Edits to a minibinder against EngB

The target is the probable GTP-binding protein EngB from Thermotogota: MTVKSTELVRTVFSKGEYPPPLRREIAFAGRSNVGKSSLLNSLFGRKLAKTSSTPGKTRSINFYGVNREIYFVDLPGYGYAKASMSEREKWKKLIIDYFESREELSLVVVLVDIRHPLQPADIQMLEWVTYYTIPFILVLTKADKLSRNQQIIAEKSIKDELASLGVYPPVFVVSAVKKQGIEELLIALL

The starting design is an 86-residue minibinder: MSRRRRRRFRSRKEYLEFFARFYEKLVKRVSELLESDDSDSSDSGSRRRRRRKRLERFLKRISKEYEEDYKKAEKYLEKLEKQEKR

In silico complex, binder last:
């Protein structure tokens, strides 16, 4: 299965703004700086999602159409160290409203930087998706920063930690820079 | 409050069922891609040969991971179900 077309369909700031549903909807979640935009662009095969180098942040949800059949939904990043309490509450409300009201959401891709094991914000995201009964997979990003042996060790360590939380998601190891694991992930998502 | 805890257990069981369906579909799709590739490795160039080998390794890995991780998840779910009956 290949990506034939991609477009930004809508940028959403509240639950009243979601676009009409497509056949499938897959949301991408992760800490700020996890490499979410880079991964999305690697999956699209072109530069469409904004790769931010500034500590800016969209407090929005971006709906990308893939082959006009699937939404890849870019959720706002979490765990940003300099965010105010007010900003964090706005992030939580935006994500929780989405998880509660968007019945068409069928999968959450939780991104974790392979070098920084599950952080409290990642654990909170896992708790939310399980609470709302949303299927999820885990994607370990920036694999190019580790040797192959280090990647194997990190994946095992993360799977052990997930098991201690009682969850057993599929786990993918990817690098947007090296295009490692990208086709395999696309086959799983499409 | 206790109804919320029961929902949490049911959610984990539903996720294990998703896990199984996810891997079954993935294995099937990769297998179909490998079957539909009729290119001669000597004539199709190194890129196509490397892709096929990569997908073959991926198929072996996901098949093994599915078997191993599914058994662990089943044991955990069974333990939770026994606790729920108390």
């Amino acid at each position: 299965m290949t990506v034939k077309s991609t477009e930004l369909v809508r940028t959403v700031f509240s639950k009243g703004e979601y676009p009409p549903p497509l056949r499938r909807e897959i949301a991408f979640a992760g800490r700020s700086n996890v490499g979410k935009s880079s991964l999305l662009n690697s999956l699209f095969g072109r530069k469409l999602a904004k790769t931010s180098s500034t500590p800016g942040k969209t407090r929005s949800i971006n709906f990308y159409g893939v082959n006009r059949e699937i939404y890849f939904v870019d959720l706002p990043g979490y765990g940003y160290a300099k965010a105010s309490m007010s900003e964090r509450e706005k992030w939580k409300k935006l994500i929780i409203d989405y998880f509660e009201s968007r019945e068409e959401l069928s999968l959450v891709v939780v991104l974790v930087d392979i070098r920084h094991p599950l952080q409290p914000a990642d654990i909170q995201m896992l708790e939310w998706v399980t609470y709302y009964t949303i299927p999820f997979i885990l994607v370990l990003t920036k694999a190019d920063k580790l040797s192959r042996n280090q990647q194997i060790i990190a994946e095992k360590s993360i799977k052990d930690e997930l098991a201690s939380l009682g969850v057993y998601p599929p786990v993918f190891v990817v690098s947007a820079v090296k295009k490692q694991g990208i086709e395999e992930l696309l086959i799983a998502l499409l | 409050m206790s109804r919320r805890r029961r929902r949490r257990f049911r959610s984990r069981k539903e996720y294990l069922e998703f896990f199984a369906r996810f891997y079954e579909k993935l294995v099937k799709r990769v297998s179909e891609l490998l079957e539909s590739d009729d290119s001669d490795s000597s004539d199709s160039g190194s890129r196509r040969r490397r892709r096929r080998k990569r997908l073959e390794r991926f198929l072996k890995r996901i098949s093994k991971e599915y078997e191993e991780d599914y058994k662990k998840a089943e044991k955990y779910l069974e333990k939770l179900e026994k606790q729920e009956k108390r």

The binder's two helices cover a largely hydrophobic site formed by target strand residues Phe136, Ile137 and Phe172, loop residues Pro135 and Tyr168 to Pro170, and helical Ile187 and Ala188. Charged Glu155, Lys159, Glu183 and Glu184 flank it. Residues numbered above 100 belong to the target, and the others to the binder unless stated.

All structures and outcomes here are computed, and none comes from an experiment. Each design is compared with the baseline, the best design so far, which is initially the starting sequence.

Design 1. Ser11 to Thr is predicted to be neutral. Neither side chain makes steady contact with the target from this position in helix 1, so the added methyl group probably has little to act on. Phe19 loses its contact with Pro170 at no evident cost. The baseline is unchanged.

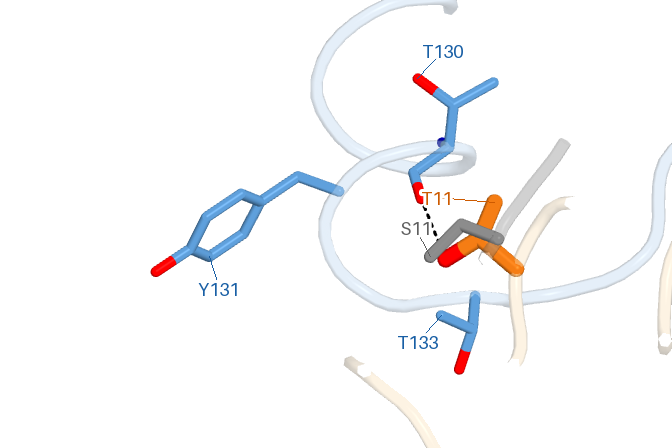
Ser11 to Thr with target Thr130, Tyr131 and Thr133, showing the old side chain in gray, the new one in orange and target residues in blue. Each close-up shows one of several predicted models, with close polar atoms joined by dashes; the text goes by what most predictions agree on, which may be fewer bonds.

Design 2. Phe58 to Leu gives a large predicted loss. In the baseline, this helix 2 ring rests against Phe172 and Glu184; with leucine, the binder cannot be placed reliably. Leucine is hydrophobic but smaller and not flat, which suggests that this spot needs the broad face of a ring.

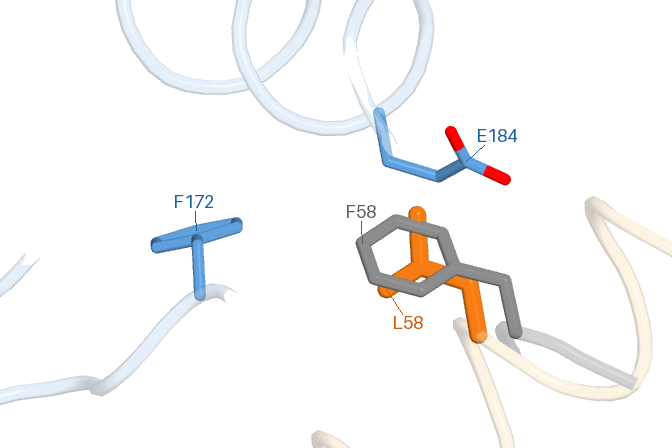
Phe58 to Leu with target Phe172 and Glu184.

Design 3. Arg51 to Ile with Lys72 to Arg is predicted to be strongly deleterious. No dependable binding mode emerges. Both positions lie in helix 2, where Arg51 forms a salt bridge with Glu183 and Lys72 only grazes Tyr168. Removing the salt bridge is a plausible cause, but the two edits are not separated.

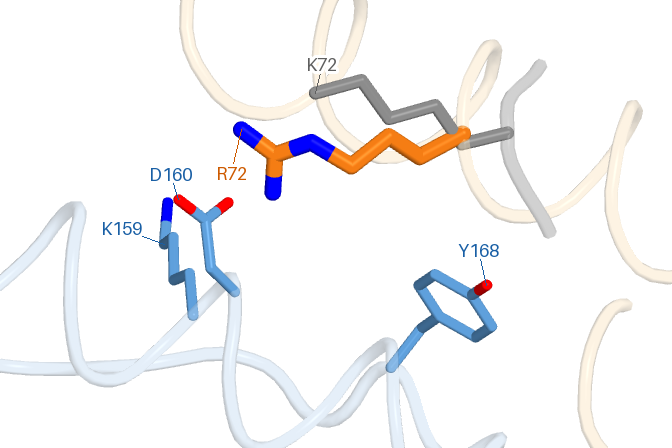
Lys72 to Arg with target Lys159, Asp160 and Tyr168.

Design 4. With Arg29 to Tyr, the modelled interface deteriorates. The arginine, in helix 1, touches target Met1 and Ile187 and hydrogen-bonds to the Ile187 backbone. Tyrosine still touches Ile187 but bonds to the backbone of target Met1 instead. Phe22 also loses Ala188, and Leu26 loses Phe172, so the stiffer ring may unsettle the neighbouring hydrophobic packing.

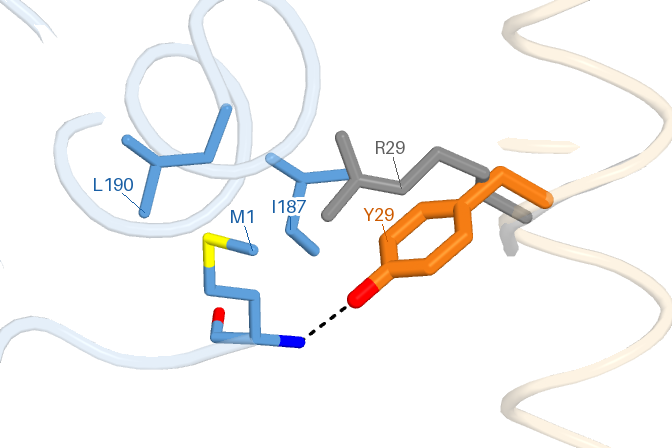
Arg29 to Tyr with target Met1, Ile187 and Leu190.

Design 5. Arg51 to Lys with Phe58 to Pro is expected to hurt badly. The position of the binder becomes uncertain. Lysine preserves the charge that pairs with Glu183, whereas proline removes the ring on Phe172 and tends to break helices. Given design 2, proline is the likelier cause, although lysine is not tested alone.

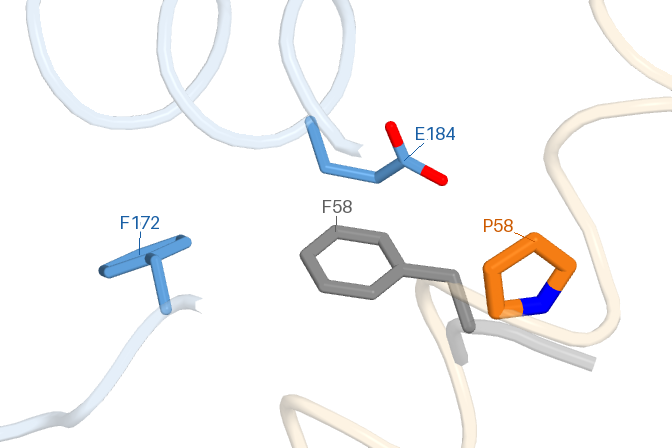
Phe58 to Pro with target Phe172 and Glu184.

Design 6. Tyr15 to Trp with Lys72 to Glu leaves predicted binding about the same. In helix 1, tryptophan retains the tyrosine's contact with Phe136 and exchanges Pro135 for Thr130. Glu72 lies against Tyr168, which lysine only brushed. A larger ring and a reversed charge appear tolerable together, though their effects could cancel. Neither is kept.

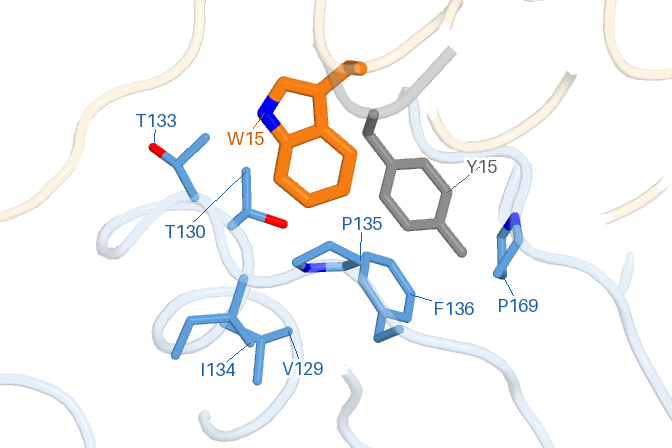
Tyr15 to Trp with target Val129, Thr130, Thr133 to Phe136 and Pro169.

Design 7. Phe19 to Tyr with Phe22 to Leu, both in helix 1, is predicted to weaken binding. Tyr19 keeps Pro170 but trades Tyr168 and Pro169 for Pro135 and a hydrogen bond to the Phe136 backbone. Leu22 keeps Pro170 and Ala188 but no longer reaches Ile137 or Phe172. The binder shifts, bringing Asp69 onto Tyr168 and taking Tyr15 off Phe136. Leucine may underfill the hydrophobic centre, but either edit could be responsible.

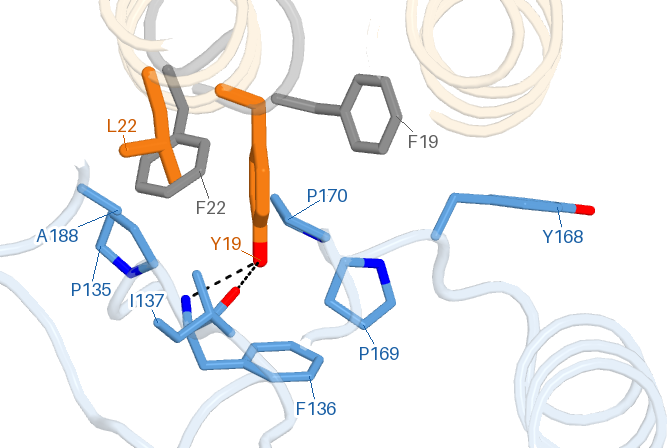
Phe19 to Tyr and Phe22 to Leu with target Pro135 to Ile137, Tyr168 to Pro170 and Ala188.

Design 8. Glu65 to Gln produces a large predicted gain. The glutamate, in helix 2, forms a salt bridge with Lys159 but sits close to the like-charged Glu155. Glutamine gives up the bridge and hydrogen-bonds to Glu155, so relief of repulsion probably outweighs the lost pairing. In helix 1, Arg7 now meets Tyr131, and Arg12 bonds to the backbone of Leu165 and Gly166. This design becomes the baseline.

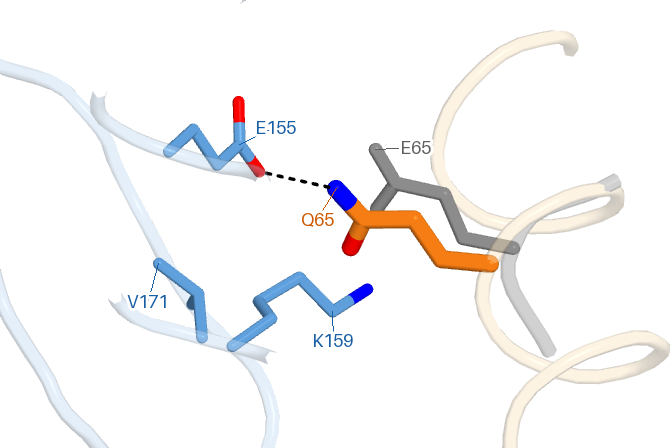
Glu65 to Gln with target Glu155, Lys159 and Val171.

Design 9. Arg7 to Lys with Gln65 to Leu is predicted to weaken binding sharply. Where arginine lies against Tyr131, lysine only skims it and Thr130. Leucine cannot hydrogen-bond to Glu155 and scarcely reaches Lys159. The binder moves, Arg12 loses Leu165 and Val167, and Glu14 leaves Thr133. Each edit gives up a contact, so the loss cannot be assigned to one.

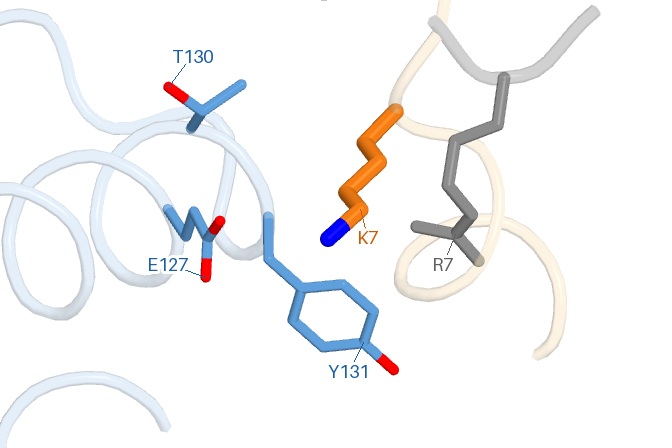
Arg7 to Lys with target Glu127, Thr130 and Tyr131.

Design 10. With Tyr23 to Met and Arg54 to Gln, the modelled interface deteriorates markedly. Methionine preserves the helix 1 contact with Pro170. In helix 2, glutamine replaces salt bridges to Glu183 and Glu184 with hydrogen bonds. As the binder shifts, Phe9 gains Thr133, while Arg7, Arg12 and Glu14 lose contacts. The acidic pair probably prefers a positive partner, though methionine may contribute to the loss.

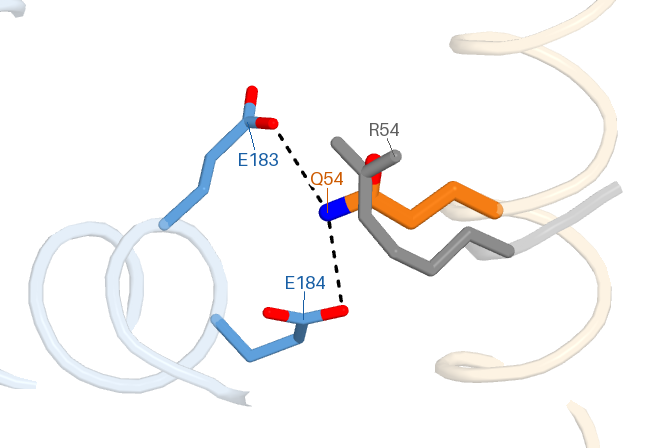
Arg54 to Gln with target Glu183 and Glu184.

Design 11. Tyr15 to Arg is predicted to be highly deleterious. In the current baseline, the tyrosine nestles against Thr130 and Thr133 to Phe136 and hydrogen-bonds to the backbone of Val129 and Ile134. Arginine retains only a glancing contact with Thr130. Arg7 and Arg12 also lose contacts, although Arg29 gains target Met1. Together with the tolerance of tryptophan in design 6, this suggests a pocket suited to an aromatic ring.

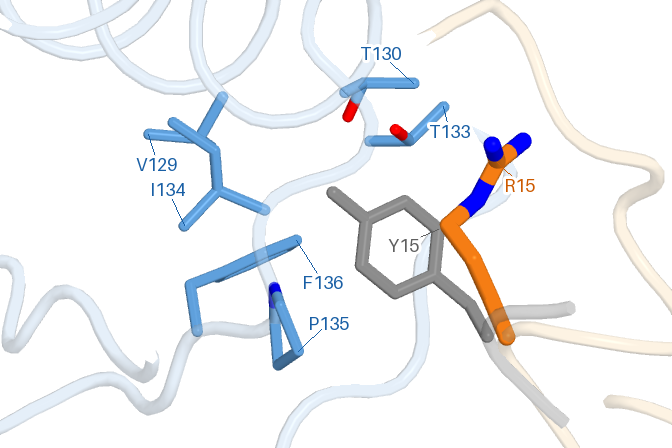
Tyr15 to Arg with target Val129, Thr130 and Thr133 to Phe136.

Design 12. Ala73 to Pro is expected to hurt. Alanine sits against Tyr168, whereas proline makes no lasting contact and may distort helix 2. The binder repositions, with Phe19 reaching Pro135 and Tyr70 bonding to the Tyr168 backbone. Arg7 loses Tyr131, however, and Arg12 loses its backbone hydrogen bonds.

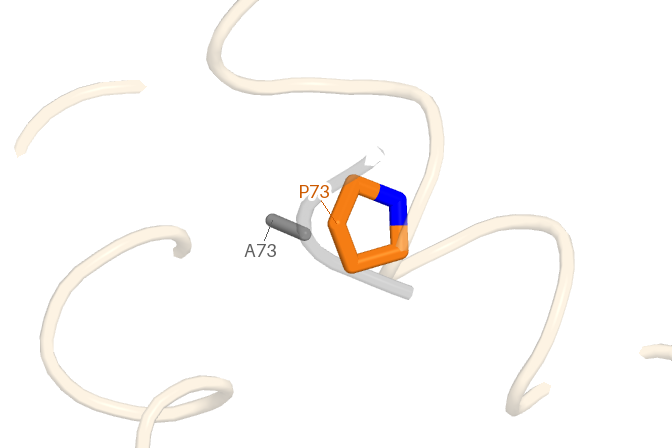
Ala73 to Pro, with the old binder overlaid on the new pose and no target residue near enough to draw.

Design 13. Arg12 to Leu brings a large predicted loss. Arginine bonds to the backbone of Leu165 and Gly166 and lies along Val167. Leucine, shorter and without side-chain hydrogen-bond donors, only brushes Gly166. Glu14 also loses Thr133, and Phe19 loses Phe136, suggesting that the arginine helps anchor this end of helix 1.

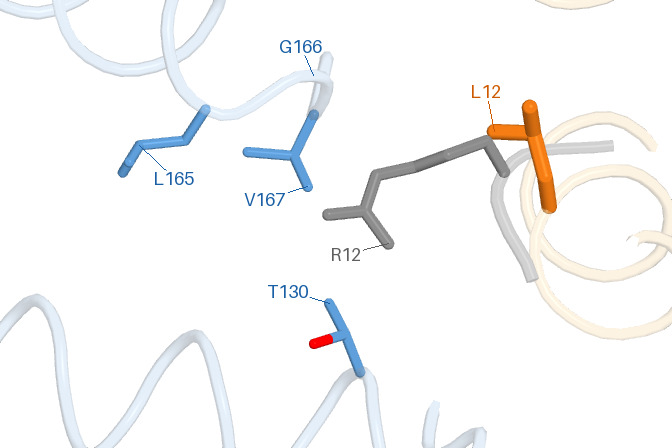
Arg12 to Leu with target Thr130 and Leu165 to Val167.

Design 14. Arg29 to Trp with Lys72 to Phe is predicted to be severely deleterious. No reliable placement is found. In the baseline, Arg29 bonds to the backbone of Ile187 and Leu190, and Lys72 rests on Tyr168. A ring at position 29 may fit poorly, as in design 4, but the share due to Phe72 is unknown.

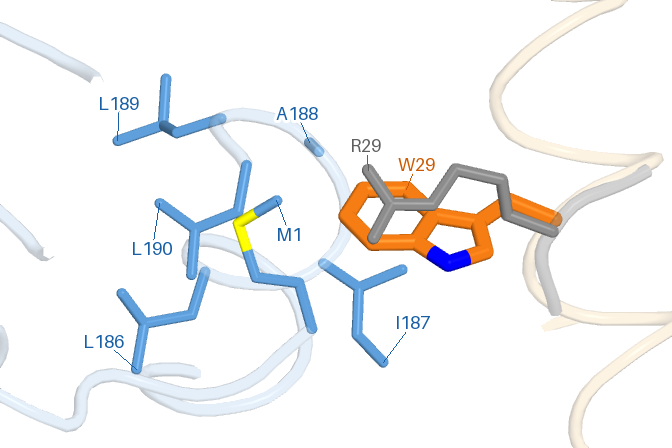
Arg29 to Trp, overlaid on the baseline pose, with target Met1 and Leu186 to Leu190.

Design 15. Arg12 to Lys is expected to hurt considerably. Lysine keeps the positive charge but makes only marginal contact with Leu165, without the arginine's backbone hydrogen bonds. Arg29 loses its packing against Ile187, and Gln65 its bond to Glu155. Since leucine also fares poorly, the position appears to need arginine's reach and its branched array of hydrogen-bond donors.

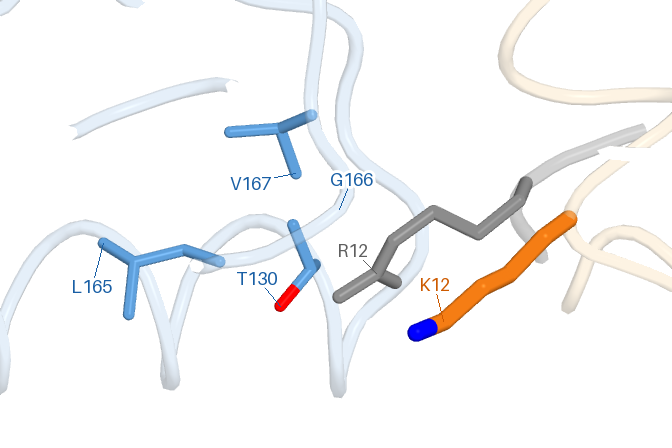
Arg12 to Lys with target Thr130 and Leu165 to Val167.

Design 16. Glu14 to Ile with Phe19 to Asn is predicted to be beneficial. Isoleucine keeps the helix 1 contact with Thr133, offering an uncharged surface that may suit threonine's methyl group. Asparagine gives up the ring's packing against Phe136, Tyr168 and Pro169, but keeps Pro170 and hydrogen-bonds to the Tyr168 backbone. Either edit, or both, could explain the gain, and both enter the baseline.

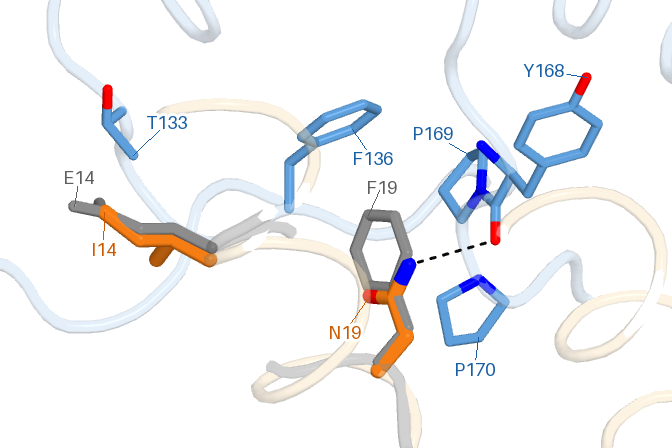
Phe19 to Asn and Glu14 to Ile with target Thr133, Phe136 and Tyr168 to Pro170.

Design 16 is the best overall, carrying Glu14 to Ile, Phe19 to Asn and Glu65 to Gln. Its modelled interface is confident and much improved over the start. Lys159 now pairs with Asp69, while Gln65 no longer shows a steady bond to Glu155, so removing the charge may matter more than that bond.

The final sequence is: MSRRRRRRFRSRKIYLEFNARFYEKLVKRVSELLESDDSDSSDSGSRRRRRRKRLERFLKRISKQYEEDYKKAEKYLEKLEKQEKR

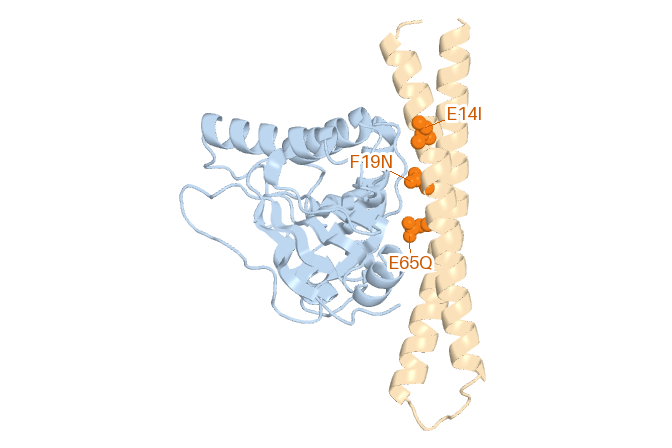
The final complex, with the target in pale blue, the binder in pale orange and side chains that differ from the start as orange spheres.

Against this target, the predictions favor aromatic rings at binder position 15, in the pocket beside Pro135, and at position 58, against Phe172. They also favor arginine at positions 12 and 29, where it bonds to the target backbone, and neutral glutamine at position 65, near Glu155. Evidence from paired edits is less certain, but supports Phe22 in the hydrophobic centre, Arg7 on Tyr131, Arg51 and Arg54 opposite Glu183 and Glu184, and Ile14 together with Asn19. They disfavor a negative charge beside Glu155, proline within helix 2, rings at position 29, and seemingly conservative substitutions such as lysine for Arg12 or leucine for Phe58.